Ranking point mutants of a nanobody against O28486

The target is the protein with UniProt accession O28486, possibly just one domain of it, and the binder is a 123-residue nanobody (VHH).

Target sequence: MIGIIGGTHILEIKVLKDVEETRIETPYGTAEIDVGRVDGIDVAIIQRHGKRKDKPPHRINHAANFYALKSLGVKYVIGMGSVGALREEYSLPSLIIPHDYIDFFSGVTIYNDSLVHVTPGFDEYLREVLVEVARKISSFPVIDKGVYFQTRGPRLETKAEIAMIKSFADCVGMTAGSEATIARELGLSYAIVCTMDNYAHGIKNQSIDYREIVEKAKENARECLKIVEEAVKKVWEEKIQRT

Starting nanobody: EVQLLESGGGLVQPGGSLRLSCAASGFTFSDWTMSWVRQAPGKGPEWVSGIPGSGGDTYYADSVKGRFTISRDNSKNTLYLQMNSLRAEDTAVYYCARGPYTNIYPGSTFDYRGQGTLVTVSS

This is the structural model for those sequences.
């Protein structure tokens, strides 16, 4: 079983079939998971913002979500997200597959009462799968590596915040750093493909409009879903079917 | 070996039209997204348009949307770019590339591209 975690459009996977909604109790709280099939492959799907869109970025229970995936026997989790561009030379629409992240602010961990330190990062195998698939089939330009800067949210970034971070990162979002950290703590493999849906505040000397960001993410999510669907097949063939 | 050969460039007046072609060989053409990329004198590469292997949904940079049309003929292993309402800022060498454009930061490169065809838009 392969895990998929994404935003509001994740259930629009065209080949997703036999969907069964479930709630899983974990030591960290309850997780909502949809279990189904992509092209005959068993998948567990998390809508990170909840089915009712009631979990803003700072309220997502990452520990419950990833623990629940692990309890279903998931080892590989593919993320799908939306980011703002920190580089004005990036074209839109485009995809980015980050290779590393900066996250000073989320503070997420399962190790609240013990002295455990994990080596953080995106999973190299999953990232290579995402890059290989995207380099073949994406109709958008692909930025095949970059640094993801995680902000806490739920507000968008100020111009001053963007001016400070653009020297150190390539895209900005509110979720992938937390997901990568929790996955590593739970011993799961995680990588993410992101739609680059807007320029971050001030990058093109333009104000940002939240409604425009939402509409762009909605339009671009289908291309990202194609990448995720093919990556699921590739991971299944290489890591699961052979065992 | 992968080979891509662009043709159809030339000198054209503003408001004019050109059709570029790209002959592809050495790979299964219908399996791959194809892209047009351009490079103006003294500037870095700019993605223009992309088309999936099936020829389904097509995508364009904002600078060319509504003026350019990408297409492909999988029976002929050929990619096309119809360029209408040409402007001086469209002057560039146009490259056919296998796969999507991979933006450089830092230093990403195309998988494969041809040698390019020059388009000059001038009065």
């Amino acid at each position: 079983m392969i895990g998929i975690i994404g935003g509001t459009h994740i259930l629009e996977i065209k080949v997703l079939k036999d969907v069964e909604e479930t709630r899983i109790e974990t030591p960290y709280g309850t997780a909502e998971i949809d279990v189904g099939r992509v092209d005959g492959i068993d998948v567990a799907i998390i809508q990170r913002h909840g089915k009712r869109k009631d979990k803003p970025p700072h309220r997502i229970n990452h520990a419950a979500n990833f623990y629940a995936l692990k309890s279903l026997g998931v080892k590989y989790v593919i993320g799908m997200g939306s980011v703002g561009a920190l580089r004005e030379e990036y074209s839109l629409p485009s995809l980015i597959i980050p290779h590393d992240y900066i996250d000073f602010f989320s503070g997420v961990t399962i190790y609240n009462d013990s002295l455990v330190h994990v080596t953080p990062g995106f999973d190299e195998y999953l990232r290579e799968v995402l890059v290989e698939v995207a380099r073949k089939i994406s109709s958008f330009p692909v930025i095949d590596k970059g640094v993801y800067f995680q902000t806490r949210g739920p507000r968008l970034e100020t111009k001053a915040e963007i001016a400070m971070i653009k020297s150190f990162a390539d895209c900005v979002g509110m979720t992938a750093g937390s997901e990568a950290t929790i996955a590593r703590e739970l011993g799961l493999s995680y990588a993410i493909v992101c739609t680059m849906d807007n320029y971050a505040h001030g990058i093109k000397n333009q104000s940002i409009d939240y409604r425009e960001i939402v509409e762009k993410a909605k339009e671009n999510a289908r291309e990202c879903l194609k990448i995720v669907e093919e990556a699921v097949k590739k991971v299944w063939e290489e890591k699961i079917q052979r065992t | 070996e992968v080979q891509l050969l662009e043709s159809g460039g030339g000198l054209v007046q503003p408001g004019g039209s050109l059709r570029l072609s790209c002959a592809a060989s050495g790979f299964t053409f219908s399996d791959w997204t194809m892209s047009w990329v351009r490079q103006a004198p003294g500037k870095g590469p700019e993605w223009v348009s992309g088309i999936p292997g099936s020829g389904g949904d097509t995508y364009y940079a904002d600078s060319v949307k509504g003026r350019f049309t990408i297409s492909r003929d999988n029976s002929k292993n050929t990619l096309y770019l119809q360029m209408n309402s040409l402007r001086a800022e469209d002057t560039a060498v146009y490259y056919c590339a296998r796969g999507p454009y991979t933006n450089i930061y830092p230093g990403s490169t195309f998988d494969y591209r041809g040698q390019g065809t020059l388009v000059t838009v001038s009065s």

The site centres on the end of a target helix (R135 to I137) and the loop that follows (S138 to D144). At the start, the nanobody meets it with all three CDRs and framework residue W47. Numbering runs sequentially along each chain and follows no antibody scheme. Every structure and outcome here is computed, with nothing measured at the bench. Each mutant is compared with the working design, meaning the best variant up to that point.

1. T33A changes a CDR1 threonine that makes a backbone-to-backbone hydrogen bond with target K136. It also rests against I137 and S138 and hydrogen-bonds to their backbones. The mutation yields a binder predicted to be tighter. Alanine keeps the K136 bond and the I137 packing while giving up the rest, which suggests that a smaller side chain fits this helix end better, even without a hydroxyl. T33A joins the working design.

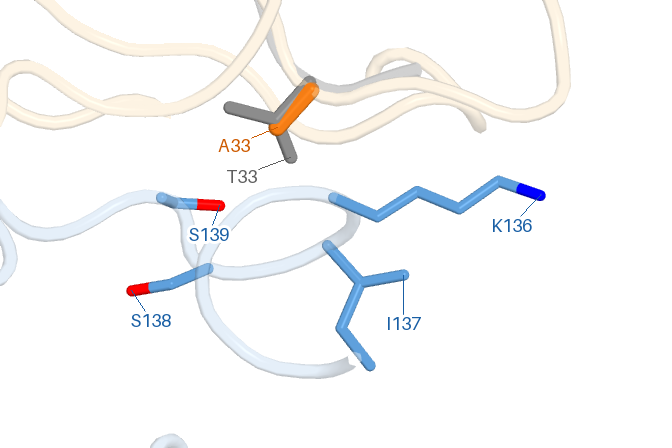
T33A beside target K136, I137, S138 and S139, with the old side chain gray, the new one orange and target residues blue. Dashes in these pictures mark polar contacts in a single prediction; the text counts only contacts that most of the models share.

2. P52G replaces a CDR2 proline that only grazes target S139 and K226. Once it is made, the modelled interaction stays about as strong. Glycine's backbone hydrogen-bonds to S139, and binder Y59 reaches target P93. Binder D57 gains a salt bridge with K226 but also approaches the like-charged E223. The added flexibility may offset the gains, and the proline stays.

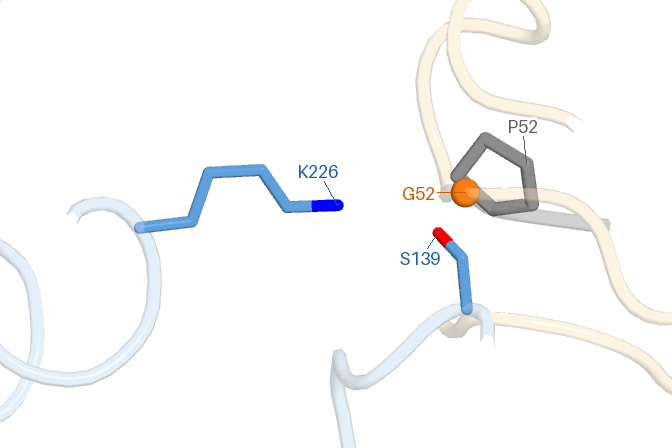
P52G with target S139 and K226.

3. N103V alters a CDR3 asparagine in faint contact with target V142 and D144. It has essentially no effect on predicted binding. Valine pairs its backbone with those residues and leans on I143, while binder T102 meets R135. Binder K65 comes near target K216, a possible repulsion, but it is unclear why the new contacts bring no net gain. The mutation is not kept.

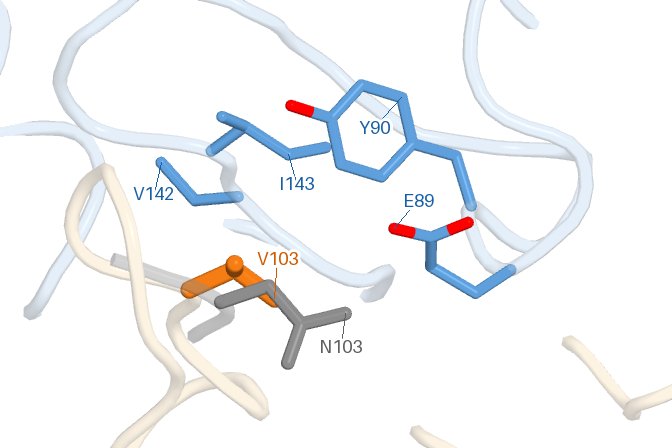
N103V with target E89, Y90, V142 and I143.

4. P52N puts an amide in place of the proline lying lightly against target S139 and K226. With this mutation, binding is expected to be far poorer. The nanobody can no longer be placed reliably, so there are no new contacts to interpret. Asparagine may be too bulky or awkwardly shaped for this spot. The working design is unchanged.

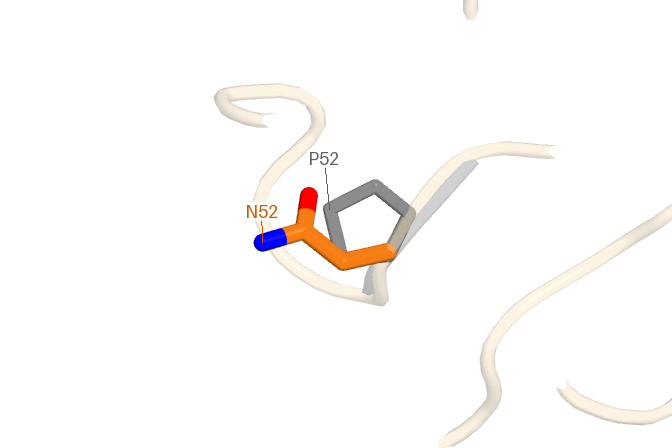
P52N, with the previous binder overlaid on the new pose and no target residue near enough to draw.

5. P52S gives the same proline position, at the edge of target S139 and K226, a small polar side chain. With serine in place, the nanobody plausibly binds better, going by the prediction. Its backbone bonds to S139, binder D57 sits by K226 and E223, and binder Y59 contacts P93. Glycine makes these contacts too, so they do not explain the difference. Perhaps serine frees the backbone NH that proline lacks without loosening the loop as much. P52S is carried forward.

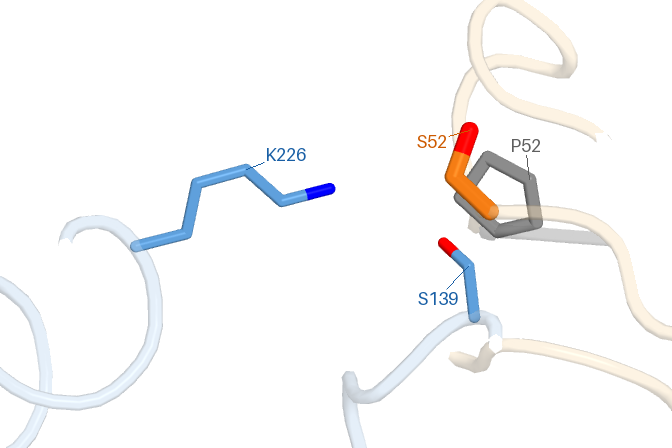
P52S with target S139 and K226.

6. W32E swaps out the CDR1 tryptophan that lies against target K136. Applied to the working design, it yields a far looser binder in the prediction, with no trustworthy docking arrangement. An acid beside a lysine looks attractive, but the broad ring probably covers the lysine's hydrocarbon stem in a way glutamate cannot. W32 stays.

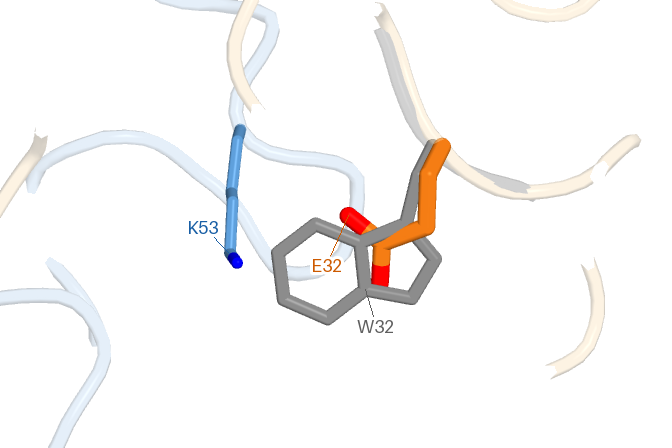
W32E with target K53, the previous binder overlaid on the new pose.

7. A33G removes the methyl group from the CDR1 alanine, which touches target I137 and bonds to the K136 backbone. Once it is made, the computed interaction is severely undermined. The nanobody adopts a different pose, with G33 bonded to the backbone of target V19. Losing the methyl contact and gaining flexibility may both destabilize the original fit. Alanine is retained.

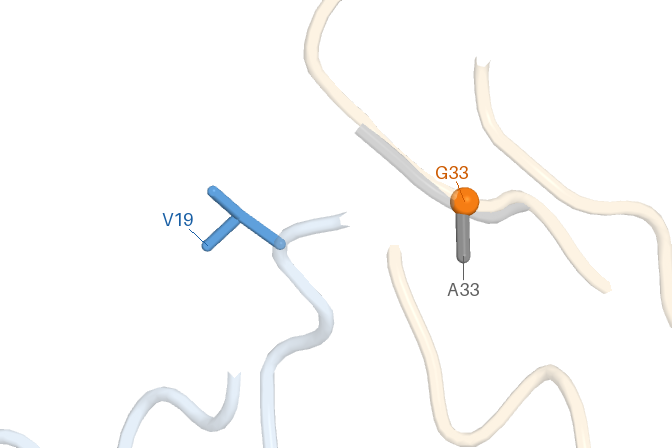
A33G with target V19, the previous binder overlaid on the new pose.

8. I104Y enlarges a CDR3 isoleucine that sits across target I143, D144 and K145. It weakens predicted binding. Tyrosine touches and hydrogen-bonds to K145 but loses the others. Elsewhere, binder Y59 trades target P93 for E219, binder W47 picks up P93, and binder D31 meets K136. The ring may be too large to lie along the loop without shifting the interface. It is not kept.

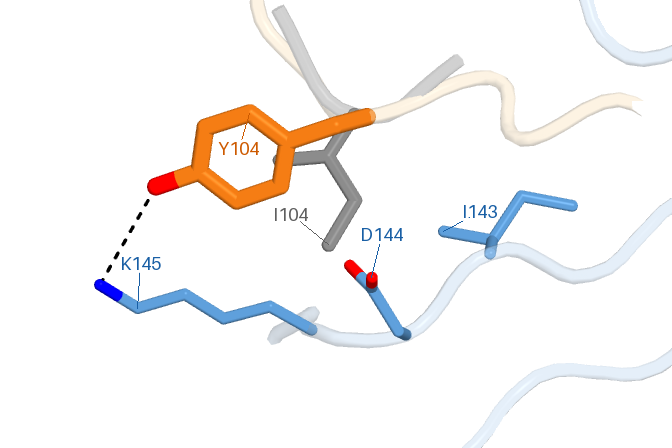
I104Y with target I143, D144 and K145.

9. N103D adds a negative charge to a CDR3 residue that currently has no consistent target contact. If it is made, binding is expected to be poorer. Like valine, aspartate pairs with the target V142 and D144 backbones and touches I143. Binder I104 and Y105 gain contacts with R135 and K145 respectively, and binder K65 again nears K216. Since valine is tolerated, a likely cost is the charge near acidic target E89 and D144. Asparagine stays.

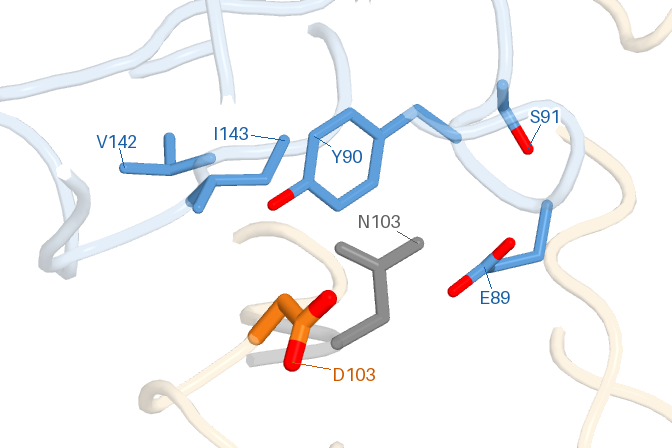
N103D with target E89, Y90, S91, V142 and I143.

10. I104T puts a smaller, polar residue where isoleucine spans target I143 to K145. With threonine in place, the modelled nanobody plausibly binds better. T104 hydrogen-bonds to D144, binder T102 settles against D144, and binder N103 now pairs with the V142 and D144 backbones. A compact hydrogen-bonding side chain seems to let CDR3 lie closer along the target loop. I104T enters the working design.

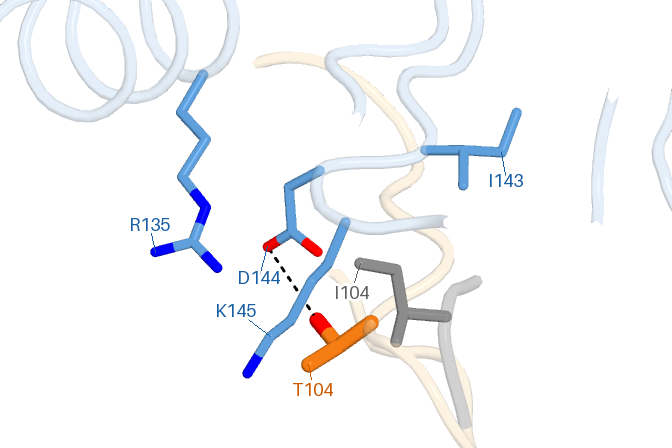
I104T with target R135, I143, D144 and K145.

11. D31E lengthens a CDR1 aspartate that just brushes target K136 and I137. The result is predicted to bind about as well as the working design. Glutamate forms a salt bridge with K136, binder T104 adds packing against D144, and binder K65 approaches K216. Surface salt bridges often gain little because water competes for the charges, which may apply here. D31 is retained.

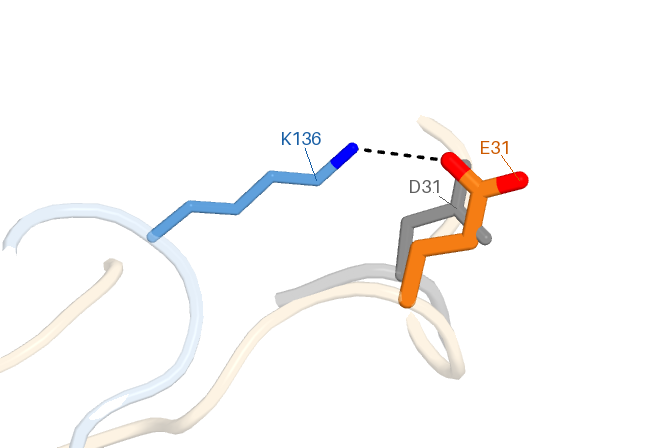
D31E with target K136.

12. N103Y replaces the asparagine that now pairs with the backbones of target V142 and D144 and touches I143. Once it is made, the predicted interaction is strengthened. Tyrosine keeps all of that and also nestles against E89, Y90 and P141. It hydrogen-bonds to the E89 and S91 backbones and to the S91 side chain. Its uncharged ring and hydroxyl apparently bridge neighbouring target loops, which the shorter side chains do not. N103Y is carried forward.

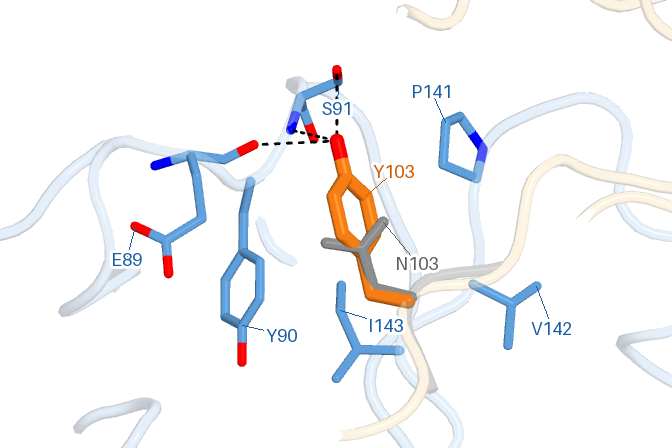
N103Y with target E89, Y90, S91, P141, V142 and I143.

13. P100L changes the CDR3 proline tucked among target R135, S138 and V142. It sharply weakens predicted binding, and no dependable complex emerges. Leucine may overfill the space, or the loop may need proline's rigidity. The proline stays.

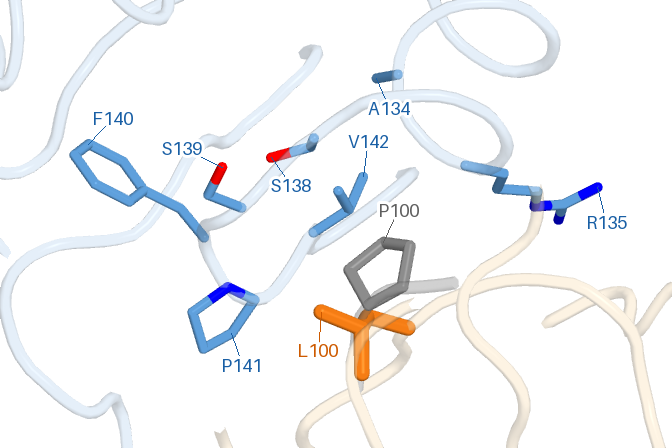
P100L with target A134, R135 and S138 through V142.

14. I51L moves the branch point of a CDR2 side chain in marginal contact with target S139. If it is made, binding is expected to be comparable. Leucine is just as peripheral, which probably explains the tolerance. Binder W47 gains contact with P93 and binder Y59 bonds to the E219 backbone, without evident benefit. The mutation is not kept.

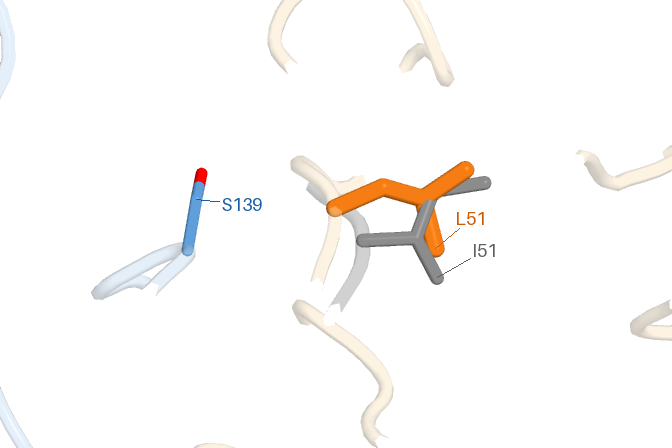
I51L with target S139.

The best design overall is mutant 12, which carries T33A, P52S, N103Y and I104T and is predicted to bind far better than the start, with a confidently modelled interface.

Final nanobody: EVQLLESGGGLVQPGGSLRLSCAASGFTFSDWAMSWVRQAPGKGPEWVSGISGSGGDTYYADSVKGRFTISRDNSKNTLYLQMNSLRAEDTAVYYCARGPYTYTYPGSTFDYRGQGTLVTVSS

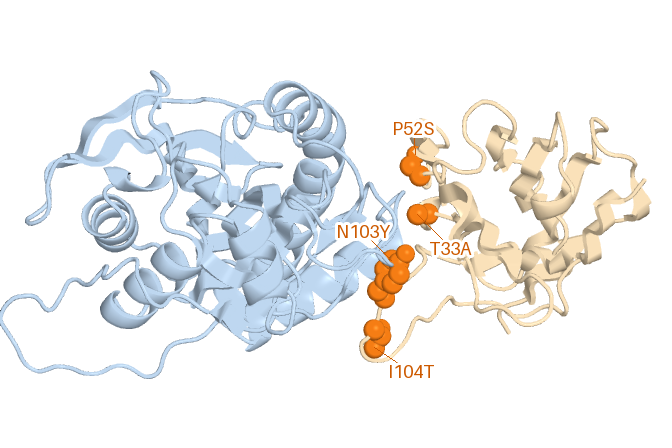
The whole final complex, with the target pale blue, the binder pale orange and side chains that differ from the start as orange spheres.

The predictions favor a binder that pairs its backbone with the target's: A33 with target K136, and Y101 and Y103 along target V142 to D144. Around those bonds they favor tryptophan at binder position 32 against K136, alanine at 33 against I137, serine at 52 by S139, and proline at 100 among R135, S138 and V142. Position 103 does best with a tyrosine reaching target E89 to S91, and 104 with a compact threonine bonding to D144. Binder W47 and Y59 add aromatic packing around target F140, though no mutant tests them.

The modelled outcomes argue against acids at 32 or 103, glycine at 33, asparagine at 52, leucine at 100 and tyrosine at 104. Conservative swaps at 31 and 51 change little, so an added contact alone is no reason to expect tighter binding.